Editing a nanobody against a Vibrio iron-binding protein

The target is the iron-binding protein of a ferric iron ABC transporter from Vibrio, possibly just one domain of it. The site spans several helices and their adjoining loops, with both nonpolar and charged side chains.

Target sequence: MCFNEAVAKQLDLPKPTSWEDLTNPVYQGHIAMPNPASSGTGYMQVSAWLQNMGEDKGWDYMADLHKNIAHYTHSGSKPCVQAGMGEVAIGISMASRGAKLKTQGAPLAVITPEGIGWESEAVG

The binder is a nanobody of 116 residues, starting as: EVQLVESGGGLVQAGGSLGLSCSASGLTVSINTMGWYRQAPGKQREFVARITPDGSTKYADTVKGRFTISRDNAKNTVYLQMNSLKPEDTAVYYCSSADSDDNFYWGQGTLVTVSS

Predicted starting complex, target first:
């Protein structure tokens, strides 16, 4: 995930360390995510959560996360771009997307949470 | 080649106003989100404002009601009108954008100094 440290400091948002942290109500309206119905990245992220948490916990997690989603994007690349431009504090995306934008000077931290980690984000 | 060139910075008294411009080349303002960040001496760069292609705007709470972001698509230029300026608004102001290939760009910055 991409975390805009400049916006987060202004909004007093804690830096998340896990996927489950994103269900904290403090993040309400501050997260963008790719729409799983229109984006392969969004579909793969949903699949990764279900595979790692199991179907029951994974669907419960996504229901809680949904309460904090500002909007769903059409493409998988938009959430990190929107985070870099300050439209949201957090963009859910592949780590490689955030790393590219960070090398280009975007005020982003790239966070790869333990347990669902950066290795499984490439698995469908 | 993408270039963002800021202008309009200078010295202004507290309570005054200043208009910044960002002239873009190599990307199209009308189809990309354009933004302003600022960096005061010894501080981290902070978000100021952004405008999306559909004209939606967002502002940092510290500038809401005092600053206005706008654009002129025909001139490929984005603006930041700063009113009721305070000494804490003193910073280098940077124009920012991302293009359709998800590349992120900064301008060179323009210095705004607000004297008390």
């Amino acid at each position: 995930m991409c975390f805009n440290e400049a916006v987060a400091k202004q909004l007093d948002l804690p830096k998340p360390t896990s996927w489950e942290d994103l269900t904290n109500p403090v993040y309400q309206g501050h997260i963008a995510m790719p729409n799983p119905a229109s984006s392969g990245t969004g579909y793969m992220q949903v699949s990764a959560w279900l595979q790692n948490m199991g179907e029951d916990k994974g669907w419960d997690y996504m229901a809680d996360l949904h309460k904090n989603i500002a909007h769903y994007t059409h493409s998988g690349s938009k959430p990190c771009v929107q985070a870099g431009m300050g439209e949201v504090a957090i963009g859910i995306s592949m780590a490689s997307r955030g790393a590219k934008l960070k090398t280009q000077g975007a005020p982003l931290a790239v966070i790869t949470p333990e347990g669902i980690g950066w290795e499984s984000e490439a698995v469908g | 080649e993408v270039q963002l060139v800021e202008s309009g910075g200078g010295l202004v008294q507290a309570g005054g106003s200043l208009g910044l411009s960002c002239s873009a080349s190599g990307l199209t303002v009308s189809i990309n989100t354009m933004g302003w960040y600022r960096q005061a001496p010894g501080k981290q760069r902070e978000f100021v404002a952004r405008i999306t292609p559909d004209g939606s705007t967002k502002y940092a709470d510290t500038v809401k009601g005092r600053f206005t972001i706008s654009r002129d698509n025909a001139k490929n230029t984005v603006y930041l009108q700063m009113n009721s300026l305070k000494p804490e608004d003193t910073a280098v102001y940077y124009c920012s954008s991302a293009d359709s290939d998800d590349n992120f760009y900064w301008g060179q910055g323009t210095l705004v100094t607000v004297s008390s």

Numbering runs sequentially along each chain and follows no antibody scheme. All structures, and all verdicts on whether binding rises, falls or holds, are computed rather than measured. Each variant is made from, and compared with, the best design so far, called the incumbent. Edits are always to the binder, and target residues are marked as such.

Do isoleucine in place of Ser96 and tyrosine in place of Phe104, both in CDR3, help or hurt? Prediction: Neither. Ile96 rests against target Met85, as serine does. Tyr104 keeps the ring's contacts with target Gly84, Met85 and Ala106, reaches Val81 and Leu101, and adds hydrogen bonds to the target backbone. Burying a hydroxyl costs it its bonds to water, which may offset the gain. The starting design remains the incumbent.

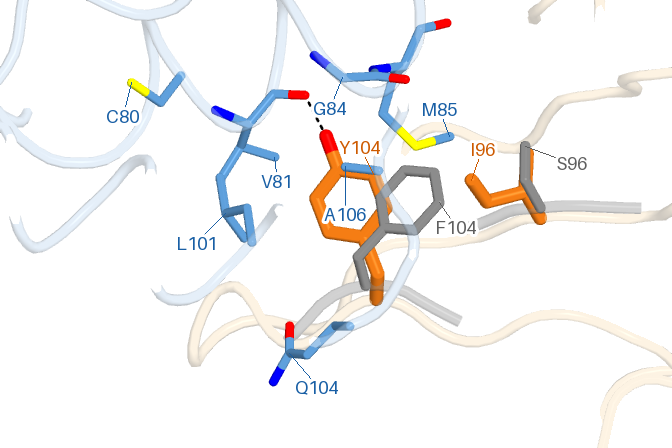
Tyr104 and Ile96 near target Val81, Gly84 and Met85, with old side chains gray, new ones orange and target residues blue. These views use one predicted model apiece and draw its polar contacts as dashes; the discussion ignores those that don't recur across predictions.

Does the binder bind better with proline in place of Thr33 in CDR1 and asparagine in place of Phe104? Prediction: Yes, better. Pro33 still touches target Met85 but gives up threonine's hydrogen bond to target Glu87, which now forms a salt bridge with binder Arg50. Asn104 trades the ring's packing for contact with target Leu101, keeping the backbone bond to target Gln104. Framework Arg45 also engages target Gly105 and Pro107. Proline may stiffen its loop, but neither edit can be credited alone. Both carry forward.

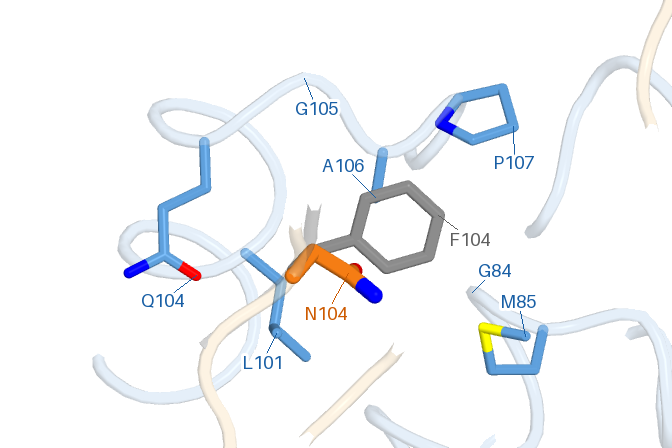
Asparagine in place of Phe104, near target Met85, Leu101 and Gln104.

In your opinion, do proline in place of Ser100 and tyrosine in place of Asp102, both in CDR3, push affinity up or down? Prediction: Down, by a lot. The complex cannot be modelled with confidence. In the incumbent, Ser100 only grazes target Lys78, while Asp102 forms a salt bridge with that lysine and a hydrogen bond with target Ser77. Tyrosine removes the charge, and proline may distort the loop. The incumbent stays.

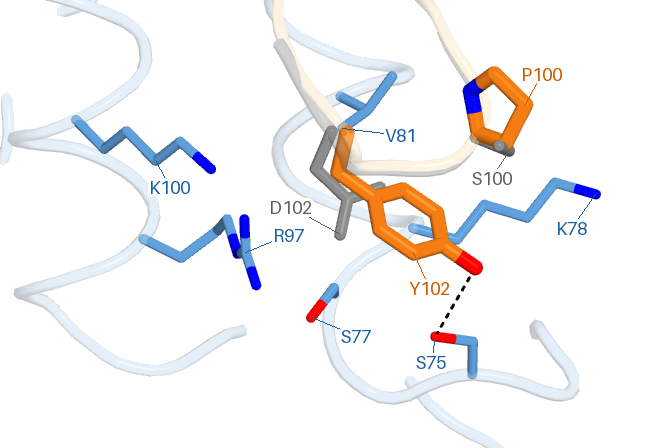
Tyr102 and Pro100 near target Ser77, Lys78 and Val81.

Do serine in place of Gly35 in CDR1 and threonine in place of Arg50 in CDR2 make the association less stable? Prediction: No, it becomes more stable. Where glycine hardly reaches the target, Ser35 touches target Met85 and hydrogen-bonds to its backbone. Thr50 loses the salt bridge to target Glu87, and binder Lys58 now lies against that glutamate. The bridge thus appears dispensable, at least alongside the new serine. This variant becomes the incumbent.

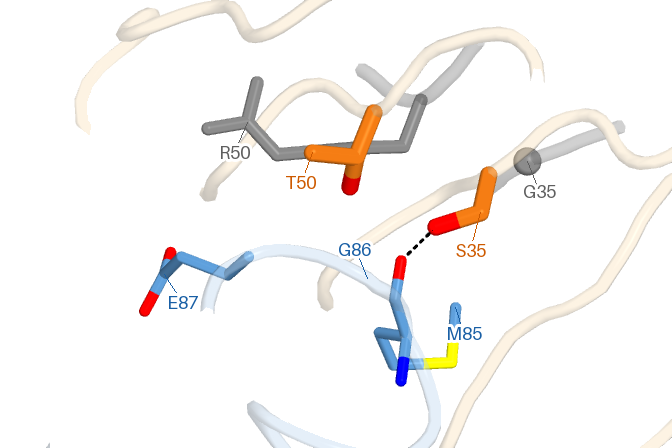
Thr50 and Ser35 near target Met85, Gly86 and Glu87.

Relative to the incumbent, would leucine in place of Thr50 and methionine in place of Asn104 raise or lower binding? Prediction: Raise it, most likely. Leu50 packs against target Glu87, which threonine scarcely reaches. Met104 gives up a hydrogen bond to the backbone of target Ala106 but covers target Gly84, Met85 and Ala106, a nonpolar patch suited to a flexible, oily side chain. Closer packing at either position could explain the gain. Both edits are kept.

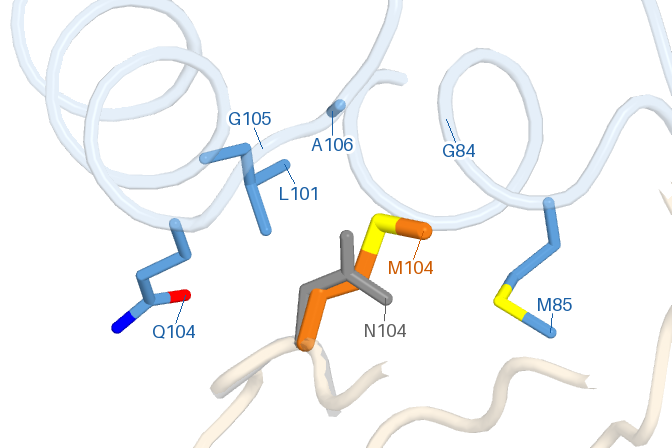
Methionine in place of Asn104, near target Gly84, Met85 and Ala106.

Is binding diminished with asparagine in place of Pro33 and tyrosine in place of Asn103 in CDR3? Prediction: Yes, greatly. Asn33 keeps contact with target Met85 and adds a hydrogen bond to target Glu87. Tyr103 still touches target Gln104 but loses asparagine's hydrogen bonds to it and to target Lys100. Binder Arg45 and Glu46 also lose contacts. Those losses, or a looser CDR1, may outweigh the new bond. Neither edit is kept.

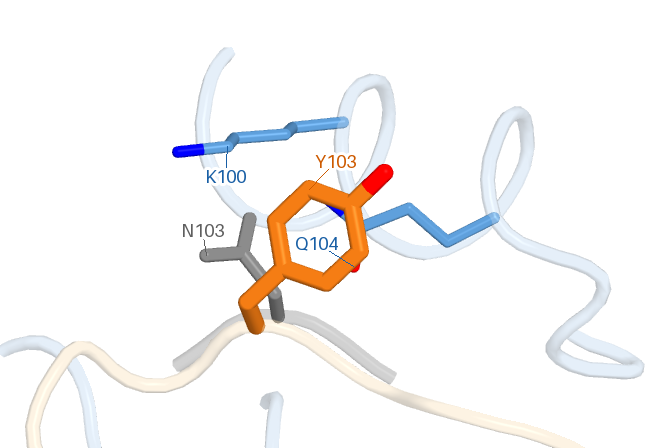
Tyrosine in place of Asn103, near target Lys100 and Gln104.

Do asparagine in place of Pro33 and arginine in place of Ser35 help or hurt? Prediction: They hurt badly. No reliable binding arrangement emerges. Ser35 sits close enough to bond to the backbone of target Met85, so a long, charged arginine probably lacks room. Asn33 also appears in the previous variant and may share the blame. The incumbent holds.

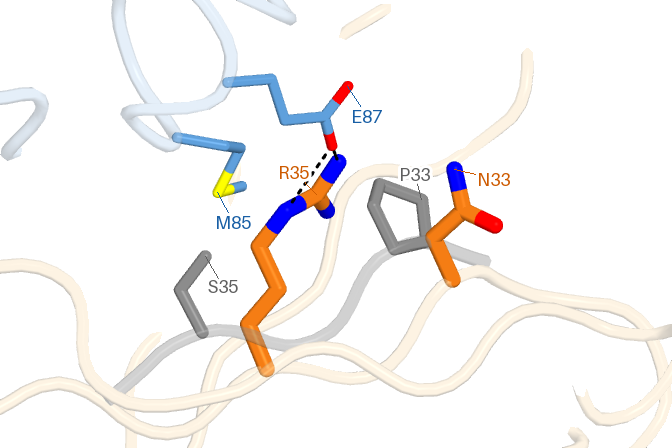
Arg35 and Asn33 near target Met85 and Glu87.

Does the binder bind better with leucine in place of Ser35 and histidine in place of Asn103? Prediction: No, far worse. The binder has no dependable placement on the target. Leucine cannot supply serine's hydrogen bond to target Met85, and histidine's ring may not reproduce asparagine's bonds to target Lys100 and Gln104. Both edits are dropped.

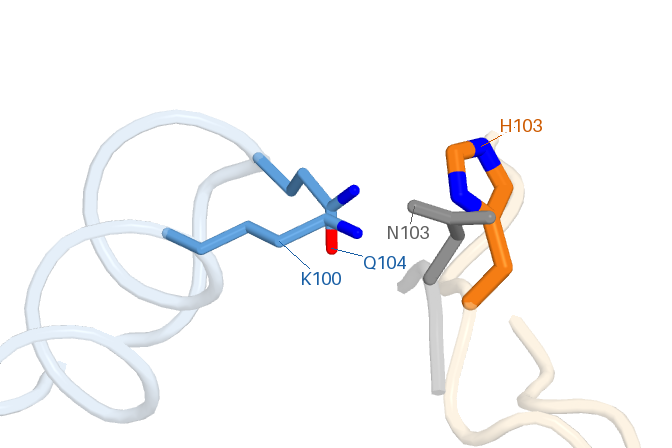
Histidine in place of Asn103, near target Lys100 and Gln104.

Would you say that arginine in place of Leu50 and serine in place of Thr52, both in CDR2, move affinity up or down? Prediction: Down. Arg50 lies against target Glu87 without regaining its earlier salt bridge, and position 52 only brushes that glutamate either way. Confining a charge without pairing it may be costly, but the nearly unchanged contacts offer little explanation. The incumbent stands.

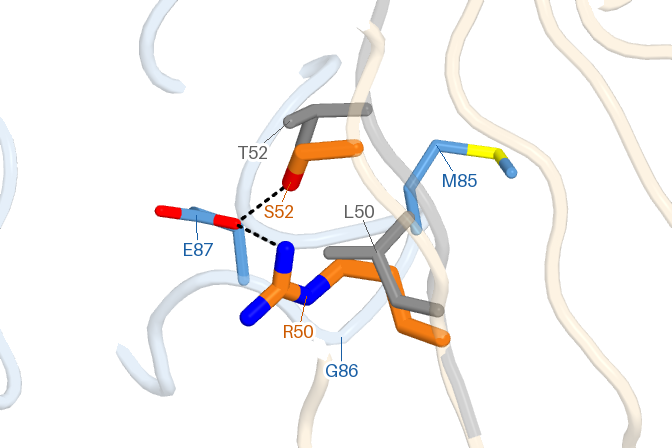
Arg50 and Ser52 near target Met85, Gly86 and Glu87.

Do tyrosine in place of Thr52 and serine in place of Met104 make the association less stable? Prediction: Yes, less stable. Tyr52 gains contact with target Glu87, while binder Lys58 stops packing there. Ser104 keeps the backbone bond to target Gln104 but is too short to cover target Gly84, Met85 and Ala106. That lost packing is a plausible cause. The incumbent is unchanged.

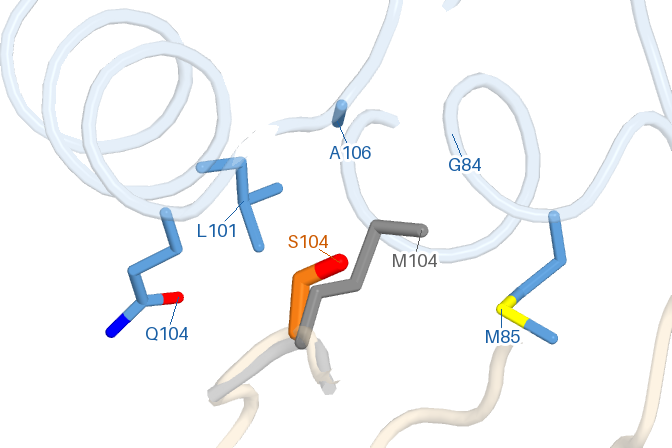
Serine in place of Met104, near target Gly84, Met85 and Ala106.

Against the incumbent, would threonine in place of Asn103 and serine in place of Met104 raise or lower binding? Prediction: Lower it, most likely. Thr103 holds on to target Lys100 but loses target Gln104, and Ser104 again leaves the nonpolar patch uncovered. Two setbacks sharing Ser104 suggest that methionine's packing matters, though each includes a second edit. Neither edit carries forward.

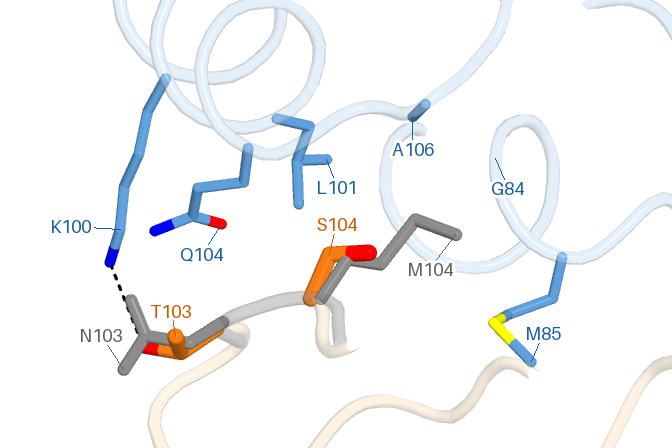
Ser104 and Thr103 near target Met85, Lys100, Gln104 and Ala106.

Is binding diminished with methionine in place of Ser35 and serine in place of Asn103? Prediction: Yes, severely. The modelled complex is too uncertain to read contacts from. Serine may be too short to span target Lys100 and Gln104 as Asn103 does. Methionine, like arginine and leucine, puts bulk at position 35 beside target Met85, and the same result with all three suggests a tight space. The incumbent remains.

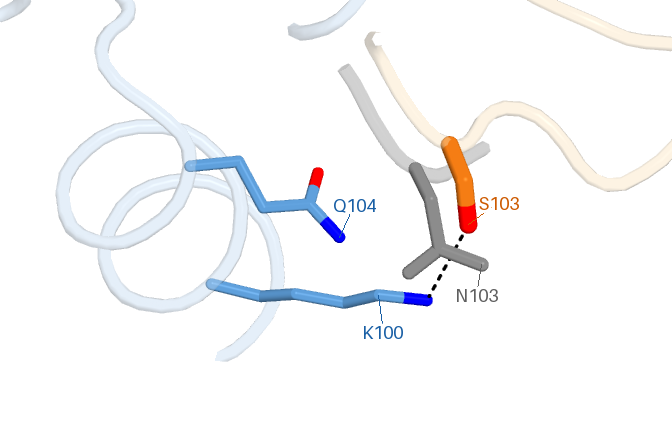
Serine in place of Asn103, near target Lys100 and Gln104.

Do tryptophan in place of Pro33 and arginine in place of Asp102 help or hurt? Prediction: They hurt. Trp33 spreads over target Lys78, Val81, Gln82 and Met85 and hydrogen-bonds to Glu87. Arg102, however, loses aspartate's bonds to target Ser77 and Lys78 and brings a positive charge close to target Arg97. Repulsion may outweigh the added surface. Both edits are set aside.

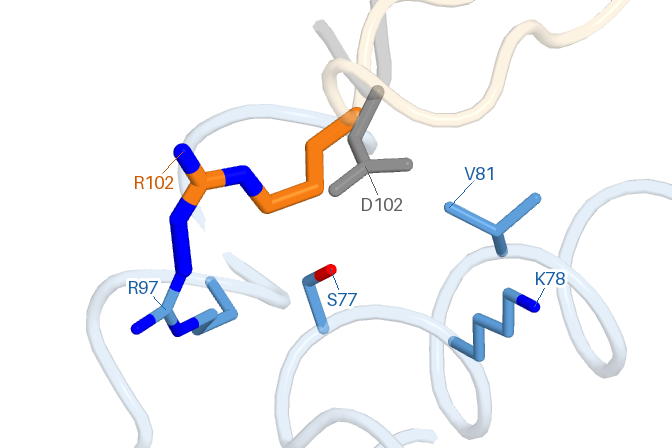
Arginine in place of Asp102, near target Ser77, Lys78 and Arg97.

Does the binder bind better with serine in place of Pro33 and glutamate in place of Asp102? Prediction: No, worse. Ser33 makes only glancing contact with target Met85. The longer Glu102 keeps the bond to target Ser77 but pairs with target Arg97 instead of Lys78, and binder Arg45, Glu46 and Lys58 each lose a contact. Since the charge is preserved, the cost may lie in losing proline or in the acid's altered reach. The incumbent stays.

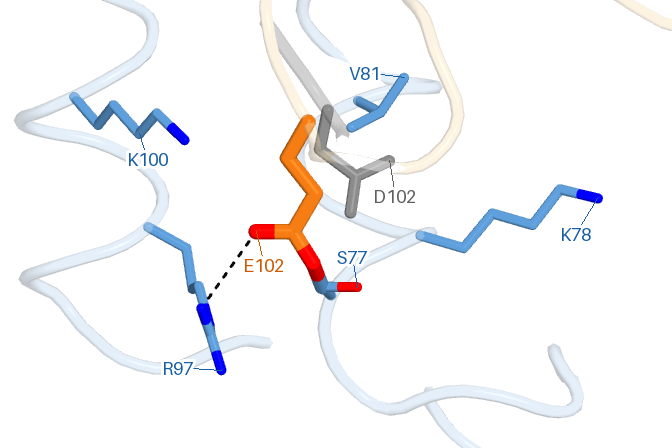
Glutamate in place of Asp102, near target Ser77, Lys78 and Arg97.

What is your view: do leucine in place of Pro53 and tyrosine in place of Lys58, both in CDR2, send affinity up or down? Prediction: Sharply down. Leu53 just reaches target Glu87, where proline has no lasting contact. Tyr58 gives up lysine's hydrogen bonds to the backbone of target Gly86 and Glu87 and lies against target Val7 and Gln10. The whole binder shifts, and Ser35 and framework Tyr37 lose their hydrogen bonds, suggesting that Lys58 helps hold it in position. Neither edit is kept.

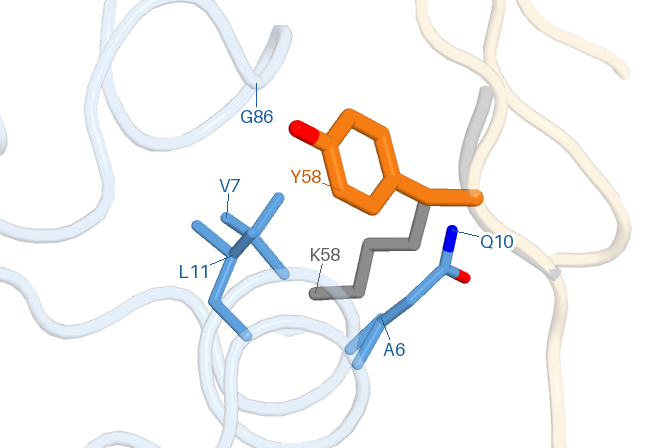
Tyrosine in place of Lys58, near target Val7, Gln10 and Gly86, with the old binder laid onto the new pose.

Do aspartate in place of Asn103 and phenylalanine in place of Met104 make the association less stable? Prediction: No, stability is about the same. Asp103, shaped much like asparagine, keeps the hydrogen bond to target Gln104 and forms a salt bridge with target Lys100. Phe104 covers the same patch as methionine, plus target Gly105. Both look like workable substitutes, though a gain from one could mask a loss from the other. The incumbent is retained.

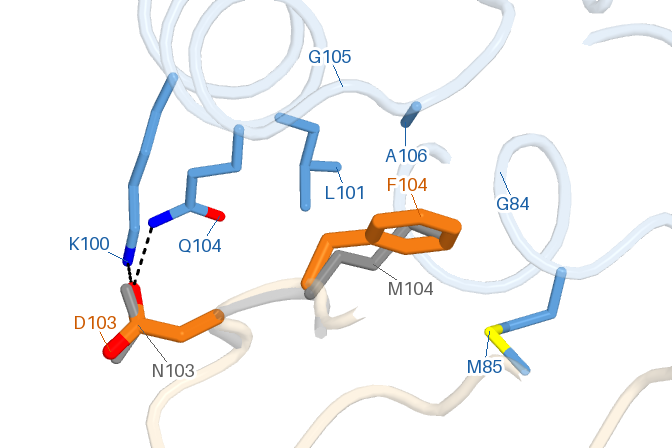
Phe104 and Asp103 near target Met85, Lys100, Gln104 and Ala106.

The best design overall carries Pro33, Ser35, Leu50 and Met104. It is predicted to bind far better than the starting design, with a confidently modelled interface.

Final sequence: EVQLVESGGGLVQAGGSLGLSCSASGLTVSINPMSWYRQAPGKQREFVALITPDGSTKYADTVKGRFTISRDNAKNTVYLQMNSLKPEDTAVYYCSSADSDDNMYWGQGTLVTVSS

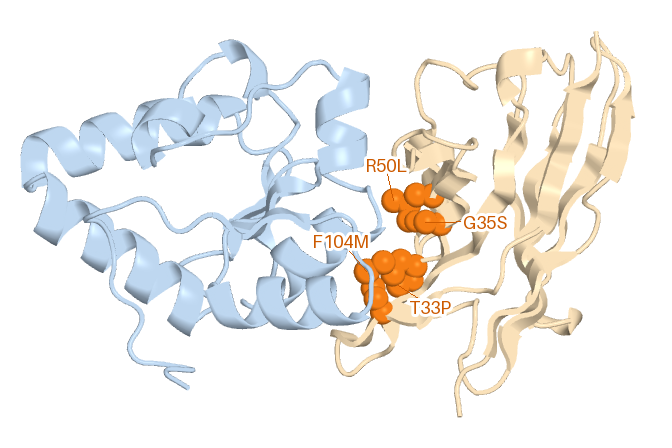
The whole final complex, with the target pale blue, the binder pale orange and side chains that differ from the start as orange spheres.

For this target, the predictions favor a close fit around its Gly84 to Glu87 stretch, with the caution that every edit is tried in a pair. On the binder, that means proline at 33, a small hydrogen-bonding serine at 35, leucine at 50, and lysine at 58 to reach the target backbone. Position 104 does well with a sizeable nonpolar side chain, methionine or perhaps phenylalanine, although asparagine also appears in an improved variant. Beside it, the predictions favor aspartate at 102 for target Ser77 and Lys78, and asparagine or possibly aspartate at 103 for target Lys100 and Gln104. Framework Tyr37, Arg45, Glu46, Phe47 and Trp106, never edited here, complete the interface.

The predictions argue against bulk at 35, serine at 104, positive charge at 102, and aromatic rings at 58, 102 or 103. They also suggest that extra contacts are a poor bargain when the hydrogen bonds and charge pairs that position the binder are lost in exchange.